The target is the addiction module toxin RelE from Alphaproteobacteria.

Target sequence: MPWRVRFEERAKKDMKRIGSVDRERIARFIRDRIVNRSDPREIGEALAGPFSGYWKYRIGDYRIIAAIEDEVVTVVVVRIGNRREVYR

Starting nanobody, numbered sequentially along the chain: QVQLVESGGGLVQAGGSLRLACIASGRTFGIPAMAWFRQAPGKEREFVAAITWLGGDTYYGESVKGRFTISRDNAKNTVYLQMNRLKPEDTAVYFCAAQKRYSSRVERPSVYDFWGQGTQVTVSS

This is the structural model for those sequences.
């Protein structure tokens, strides 16, 4: 089954603050690089400490923070922004 | 190893307001979401509200939408439930709960690993 993507409301707000060119670049990255694989963890970095259980992806200066729900085959995007913004 | 302690319950007349607090302590790293549930005598436990840690997204049970507001103070590891326009039907023990691992199914008790002891809310007519 192909992986689905869902955005939490905060991540939708994060996307709205990003310019349209970068939003499309990020959307393509999610579609083509993250969920277009058997395991979306392959290109991600597992986070530790207070963010344990989340995954990080990099696109230039942007970071995507996601949770991976295997039971429903869904990548849940929880934050998008530069490296300082996504940890706040 | 997370301990949750509720406070702020009590007796209030219908139409009144109360604010509950839930303080998390212990190994509070990586709590993806916290929630409030309630249980009246002889009834099943009911989802009230939840809030996510990273995004601060909020979710509400249908019976409380528009009247209750969940919020958080991350510096104090505390989650609040502001309860307005209280009704006798809101009478219950209110429990704070926290996830160990992320689940988007925030309304389900089974996705919460840590539970507080509960605080009684009684709404008189």
């Amino acid at each position: 089954m192909p992986w689905r993507v869902r955005f939490e409301e905060r991540a939708k707000k994060d996307m709205k603050r990003i310019g349209s060119v970068d939003r499309e670049r990020i959307a393509r990255f999610i579609r083509d690089r993250i969920v277009n694989r058997s395991d979306p963890r392959e290109i991600g970095e597992a986070l530790a400490g207070p963010f344990s259980g989340y995954w990080k992806y990099r696109i230039g200066d942007y970071r995507i923070i996601a949770a991976i729900e295997d039971e429903v085959v869904t990548v849940v995007v929880v934050r998008i922004g530069n490296r300082r913004e996504v940890y706040r | 190893q997370v301990q949750l302690v509720e406070s702020g319950g009590g007796l209030v007349q219908a139409g009144g307001s109360l604010r509950l607090a839930c303080i998390a302590s212990g190994r509070t790293f990586g709590i993806p979401a916290m929630a409030w549930f309630r249980q009246a005598p002889g009834k099943e436990r009911e989802f009230v509200a939840a809030i996510t840690w990273l995004g601060g997204d909020t979710y509400y049970g249908e019976s409380v939408k528009g009247r209750f507001t969940i919020s958080r103070d991350n510096a104090k590891n505390t989650v609040y439930l502001q309860m307005n326009r209280l009704k006798p039907e809101d009478t219950a023990v209110y429990f704070c709960a926290a996830q160990k691992r992320y689940s988007s199914r925030v309304e389900r008790p089974s996705v919460y690993d840590f539970w507080g002891q509960g605080t009684q809310v009684t709404v008189s007519s």

Every structure and every effect on binding described here is a computational prediction, not a measurement.

In the predictions, F29T appears to compromise binding severely. In the starting binder, F29 of CDR1 rests against P50 in a target loop, and with threonine there the model cannot place the binder reliably. Proline offers a nonpolar surface, which a short side chain bearing a hydroxyl may cover poorly.

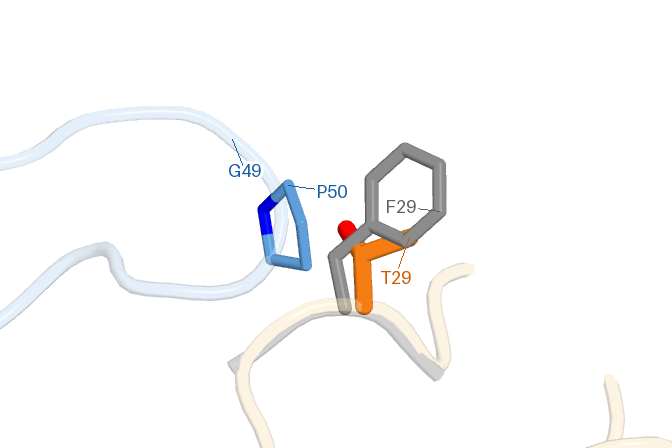
F29T beside target G49 and P50, with the old side chain in gray, the new one in orange and the target's residues in blue. Here and below, any dashes link polar atoms that lie close in one sampled model; only those that persist from model to model count as bonds in the text.

Next is S103T, probably much looser than the starting design, going by the model. S103 in CDR3 only grazes the target's E69, yet adding a methyl group leaves no dependable pose. So light a contact does not explain the loss, though a branched side chain might disturb the loop.

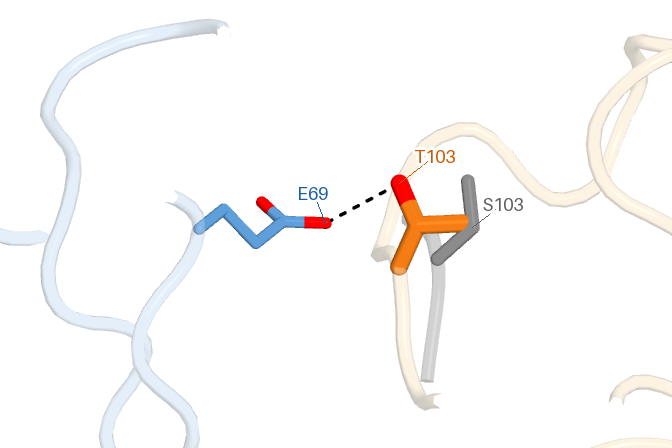
S103T near target E69.

G55V/D57T/Y102F in the binder is expected to lower affinity sharply, and no convincing complex emerges. Before the swaps, G55 in CDR2 brushes the target's R10 and R79, and D57 hydrogen bonds to the backbone of target E9 and R10. Y102 in CDR3 lies against target E8, A67, E69 and V76 while hydrogen bonding to R6 and E8. Phenylalanine lacks the hydroxyl for such bonds, but any of the three swaps could be responsible.

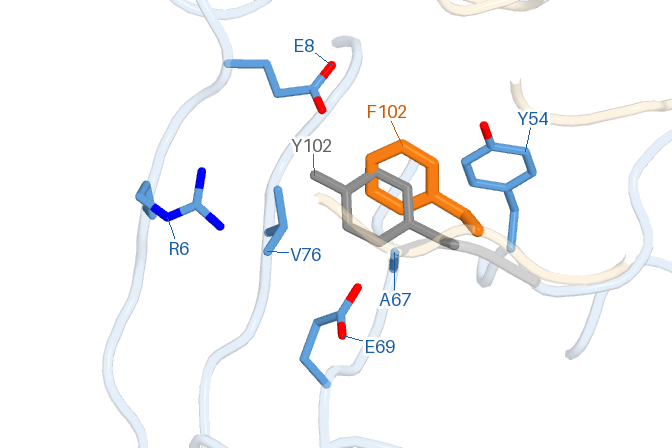
Y102F among target R6, E8, Y54, A67, E69 and V76.

As modelled, L54V appears to boost binding. The CDR2 leucine sits in a largely hydrophobic patch formed by the target's F51, Y54, I65, V78 and R79. Valine keeps F51, Y54 and V78 but no longer reaches the others, while the binder's Y102 gains contact with target Y54. A smaller side chain may let its neighbors settle more closely. This variant becomes the best design so far.

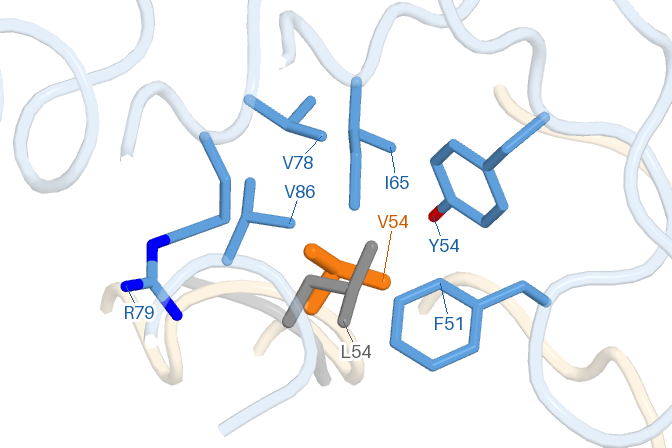
L54V with target F51, Y54, I65, V78, R79 and V86.

The prediction for S104E: probably far looser than the best design so far. S104 in CDR3 hydrogen bonds to the target's E69 through both backbone and side chain. Glutamate would put a negative charge beside that acidic partner, a plausible reason why the variant finds no reliable pose.

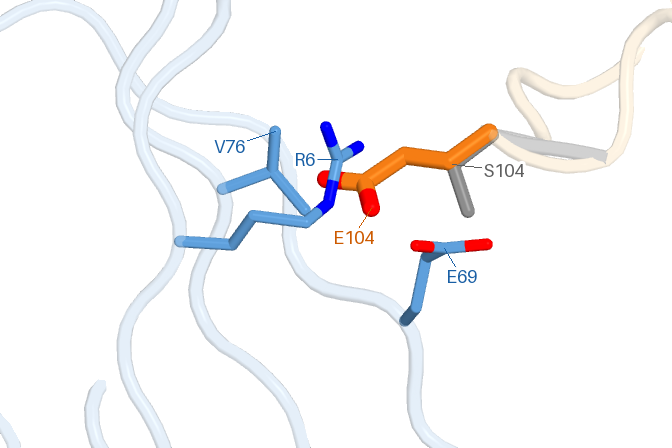
S104E laid onto the earlier design's pose, near target R6, E69 and V76.

I31L in the binder is expected to lower affinity for the target. Neither side chain makes lasting contact with the target from this CDR1 position, and the neighboring P32 actually gains contact with target Y54. The contacts leave the decline unexplained.

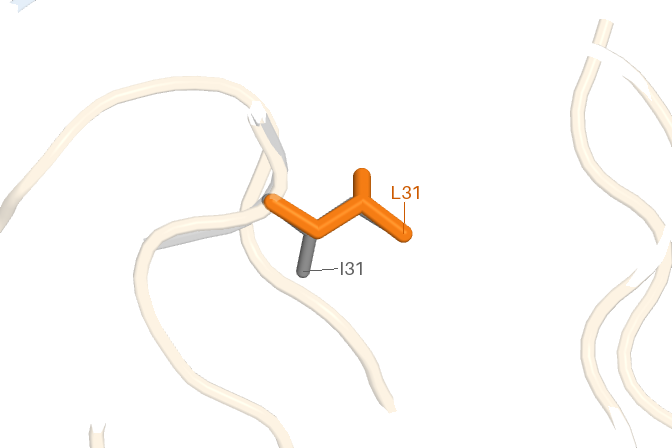
I31L, with no target residue close enough to be drawn.

By the calculations, T52R appears to strengthen binding. The CDR2 threonine scarcely reaches E8 on the target, whereas arginine lies along it and forms a salt bridge. The new positive charge also comes near the target's R6, but the pairing with E8 seems to outweigh that repulsion. T52R joins L54V in the best design so far.

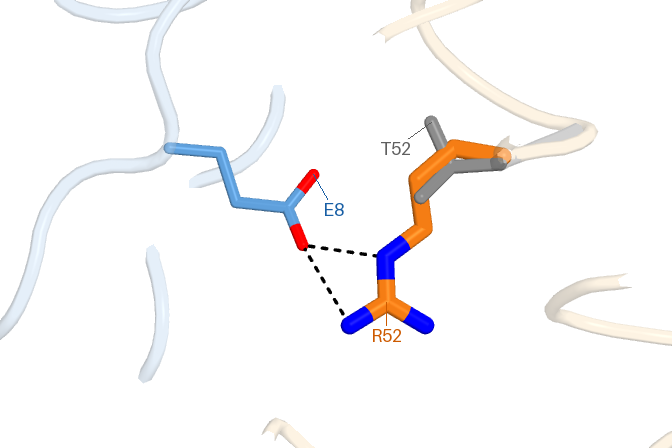
T52R beside target E8.

G55H comes out of the model as probably much looser than the best design so far. G55 now makes a backbone hydrogen bond to the target's R10. Histidine keeps it and adds contact with target F51 and R79, but the binder's R52 stops lying against E8, and D57 loses its bond to the backbone of target E9. Fitting the ring in seems to cost the neighbors more than it brings.

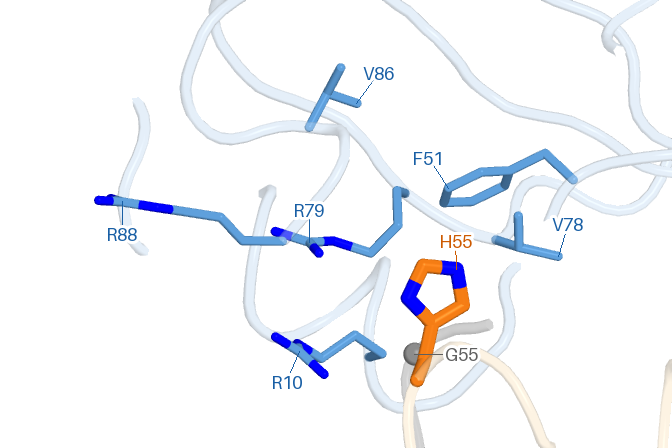
G55H among target R10, F51, V78, R79, V86 and R88.

G55D in the binder is expected to cut affinity steeply. Where glycine bonds through its backbone to the target's R10, aspartate leaves the model unable to settle on a complex. The target's R10 and R79 might look like good partners for an acid, but this pose may leave little room for a side chain, and hydrophobic V78 is also close.

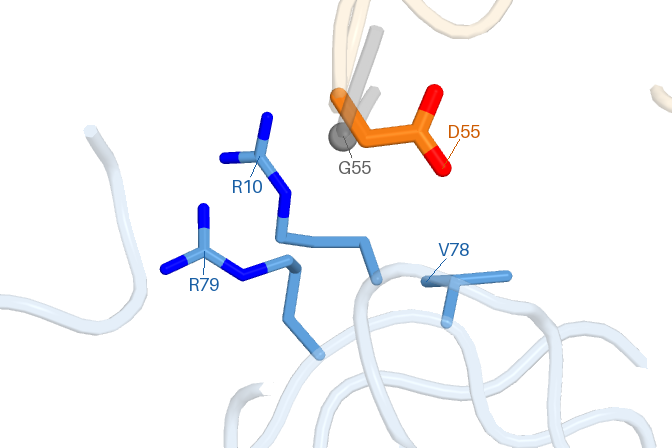
G55D near target R10, V78 and R79.

In the predictions, F29L appears to be neutral. Leucine covers the target's G49 and P50 just as phenylalanine does. Taken with the threonine result, this suggests that the contact needs a nonpolar side chain in this pose, though not necessarily an aromatic one. The best design so far keeps F29.

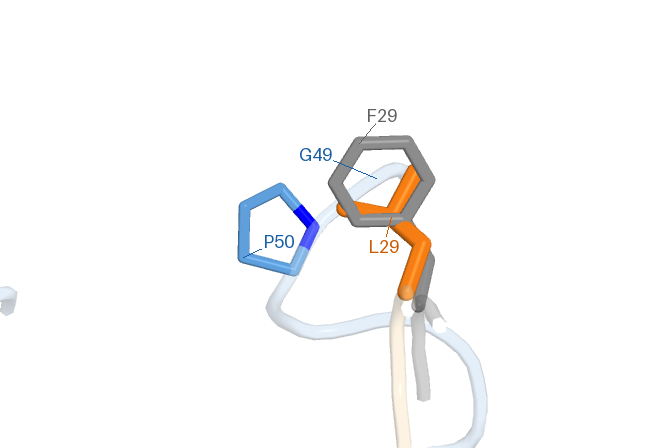
F29L against target G49 and P50.

For P32Y/D57I/S103K, the forecast is probably far looser than the best design so far. In CDR1, P32 only skims the target's Y54, while tyrosine lies against G53 and Y54 and hydrogen bonds to the G53 backbone. K103 trades a faint contact with target E69 for a salt bridge to E71. However, I57 stays against target E9 and R10 without aspartate's hydrogen bonds to their backbone, and the binder's Y102 no longer rests on E8. Those losses may outweigh the gains, though no single swap can be blamed.

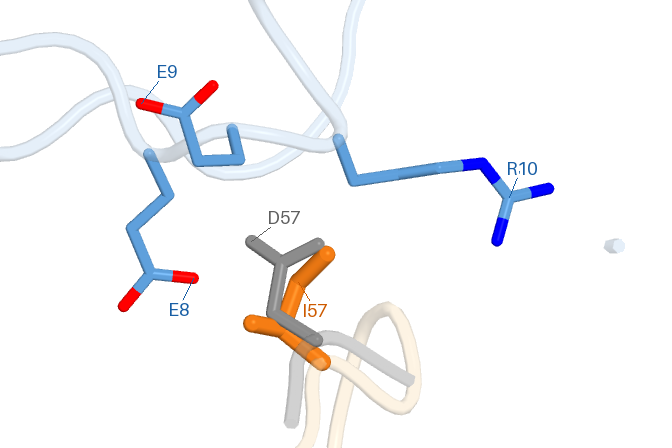
D57I beside target E8, E9 and R10.

G30L/P32Y/S103K in the binder is expected to reduce affinity greatly. Y32 again engages the target's G53 and Y54, and K103 again pairs with E71. G30 in CDR1 had lightly touched target G49, P50 and S52, but leucine holds no stable contact, and the binder's F29 slips off G49. D57 is unchanged here, so its replacement is not required for a poor result. The cause could be the leucine or either swap shared with the previous variant.

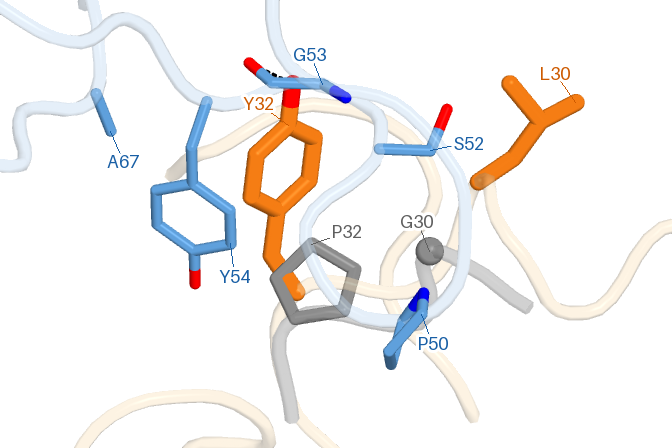
P32Y and G30L near target P50, S52, G53, Y54 and A67.

As modelled, S104K appears to compromise binding badly. Serine at this point hydrogen bonds to the target's R6 as well as E69, and lysine yields no trustworthy pose. Both charges have now fared poorly here, perhaps because a site flanked by an arginine and a glutamate repels either one, and the nearby target V76 offers a charge no help.

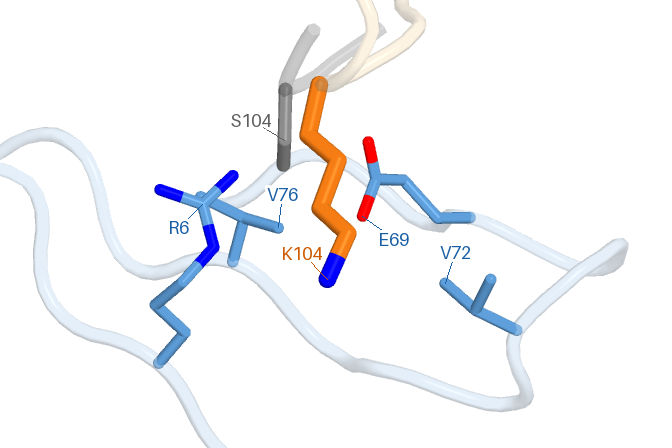
S104K near target R6, E69, V72 and V76.

The model marks G55F as probably much looser than the best design so far. The ring spreads over the target's R10, F51, Y54, I65, V78 and R79, the backbone bond to R10 survives, and the binder's D57 gains a salt bridge to R10. Yet, as with histidine, R52 no longer lies against target E8 and D57 loses its bond to the E9 backbone. A well-matched hydrophobic contact is apparently not enough when the rest of the interface must accommodate it.

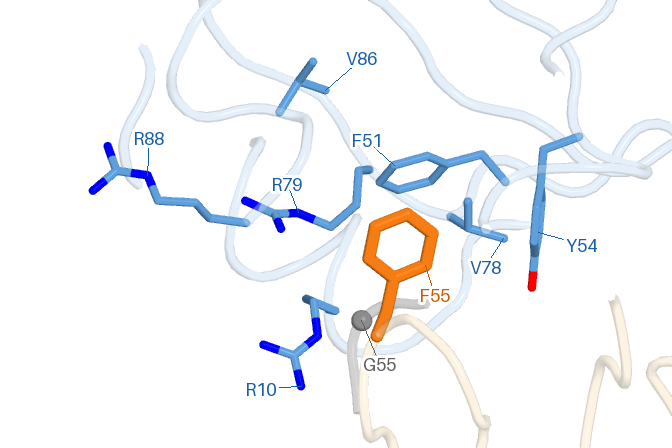
G55F among target R10, F51, Y54, V78, R79, V86 and R88.

G30K in the binder is expected to weaken affinity. Lysine leans on the target's P50 in place of glycine's light touches on G49, P50 and S52, and it finds no charged partner. Glycine can take backbone angles that other residues resist, so CDR1 may prefer it here, though the contacts do not show this.

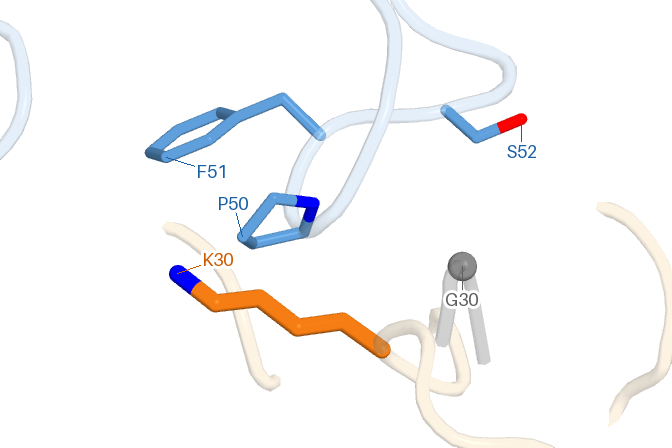
G30K beside target P50, F51 and S52.

By the calculations, P32Y/G55F/S104F appears to boost binding, and the binder shifts on the target. Y32 replaces proline's glancing contact by lying against target G53 and Y54 and bonding to the G53 backbone. F55 covers target F51, Y54, I65, V78, R79 and Y87, and its backbone hydrogen bond moves from R10 to R79. F104 gives up serine's side-chain bonds but keeps the backbone bond to target E69, laying its uncharged ring against R6, E8 and V76.

The neighbors adjust too. The binder's D57 gains a salt bridge to target R79, and S103 a hydrogen bond to E69. F29 leaves target G49, while R52 moves away from R6 and no longer lies along E8, though their salt bridge holds. G55F alone fared badly, as did the earlier combinations containing P32Y, so the shifted pose may be what lets these rings fit. No one swap can take the credit, and all three enter the best design so far.

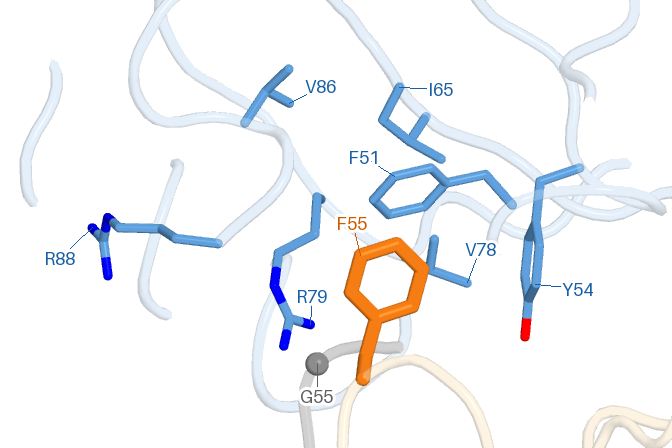
G55F among target F51, Y54, I65, V78, R79, V86 and R88.

On to Y59F, probably indistinguishable in predicted binding from the best design so far. This CDR2 tyrosine just brushes the target's E8, and phenylalanine makes no persistent contact. The hydroxyl seems to contribute little, and the swap is not carried forward.

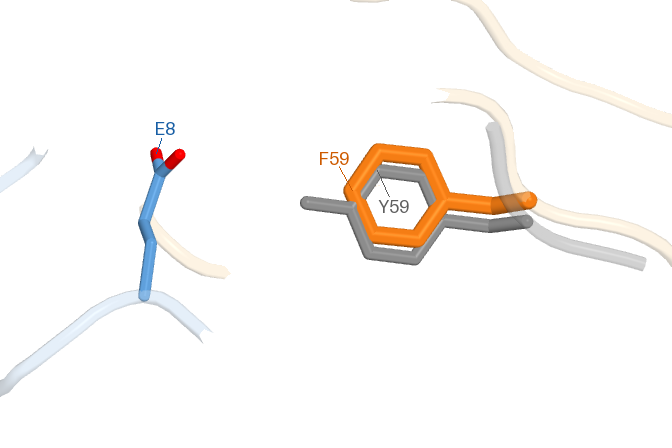
Y59F near target E8.

Y32F/R52N/F55T in the binder is expected to lower affinity drastically, leaving no credible pose. The swaps remove the hydroxyl that can bond to the target's G53 backbone, the charge that pairs with E8, and the ring that covers the patch around F51 and V78. Each loss could matter, and this variant cannot separate them.

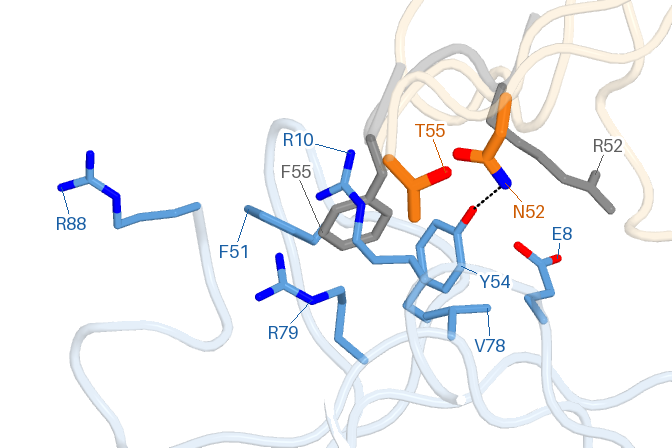
F55T and R52N near target E8, R10, F51, Y54, V78, R79 and R88.

In the predictions, F29V appears to leave binding unchanged. Since the pose shifted, F29 has had no stable contact with the target, and valine merely grazes G49 and S52. That may be why it is tolerated when the similarly sized threonine was so costly in the starting pose. F29 stays.

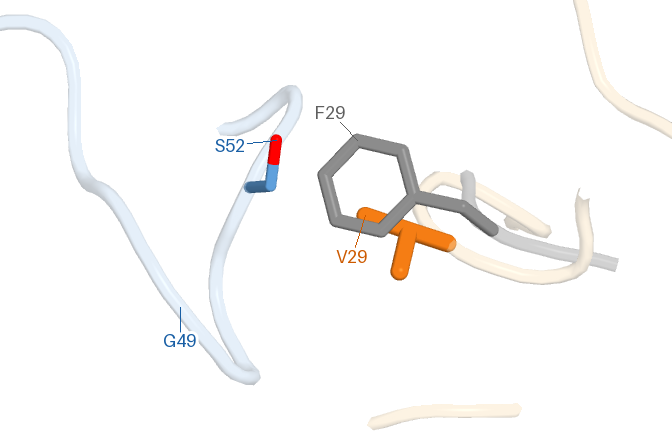
F29V near target G49 and S52.

The best design overall carries P32Y/T52R/L54V/G55F/S104F. It is predicted to bind far better than the starting nanobody, with a confidently modelled interface.

Final sequence: QVQLVESGGGLVQAGGSLRLACIASGRTFGIYAMAWFRQAPGKEREFVAAIRWVFGDTYYGESVKGRFTISRDNAKNTVYLQMNRLKPEDTAVYFCAAQKRYSFRVERPSVYDFWGQGTQVTVSS

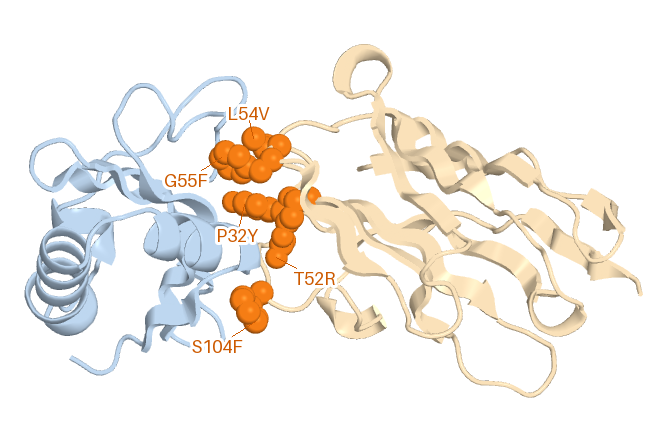
The whole final complex, with the target in pale blue, the binder in pale orange and the side chains that differ from the start as orange spheres.

Against this target, the predictions favor hydrophobic cover for the patch around F51, Y54, I65 and V78, supplied by a compact valine at binder position 54 and a phenylalanine at 55. That ring is favored only in company with Y32, which meets target G53 and Y54, and F104, which lies across target R6, E8 and V76. The three are best treated as a set.

Around this core, the predictions favor matched polar partners. The binder's R52 pairs with target E8, D57 with R10 and R79, and R101, never varied, with E71. Y102 hydrogen bonds to target E8 while covering A67, E69 and V76, and S103 and the backbone of residue 104 hold E69.

The predictions argue against either charge at binder position 104, threonine at 103, lysine in place of G30, leucine in place of I31, and histidine, aspartate or phenylalanine introduced alone at 55. Position 59 tolerates losing its hydroxyl, and position 29 accepts the other nonpolar side chains tried, but not threonine in the starting pose. Throughout, added contacts are no guarantee of better predicted binding, so each swap is best judged by what happens to its neighbors as well.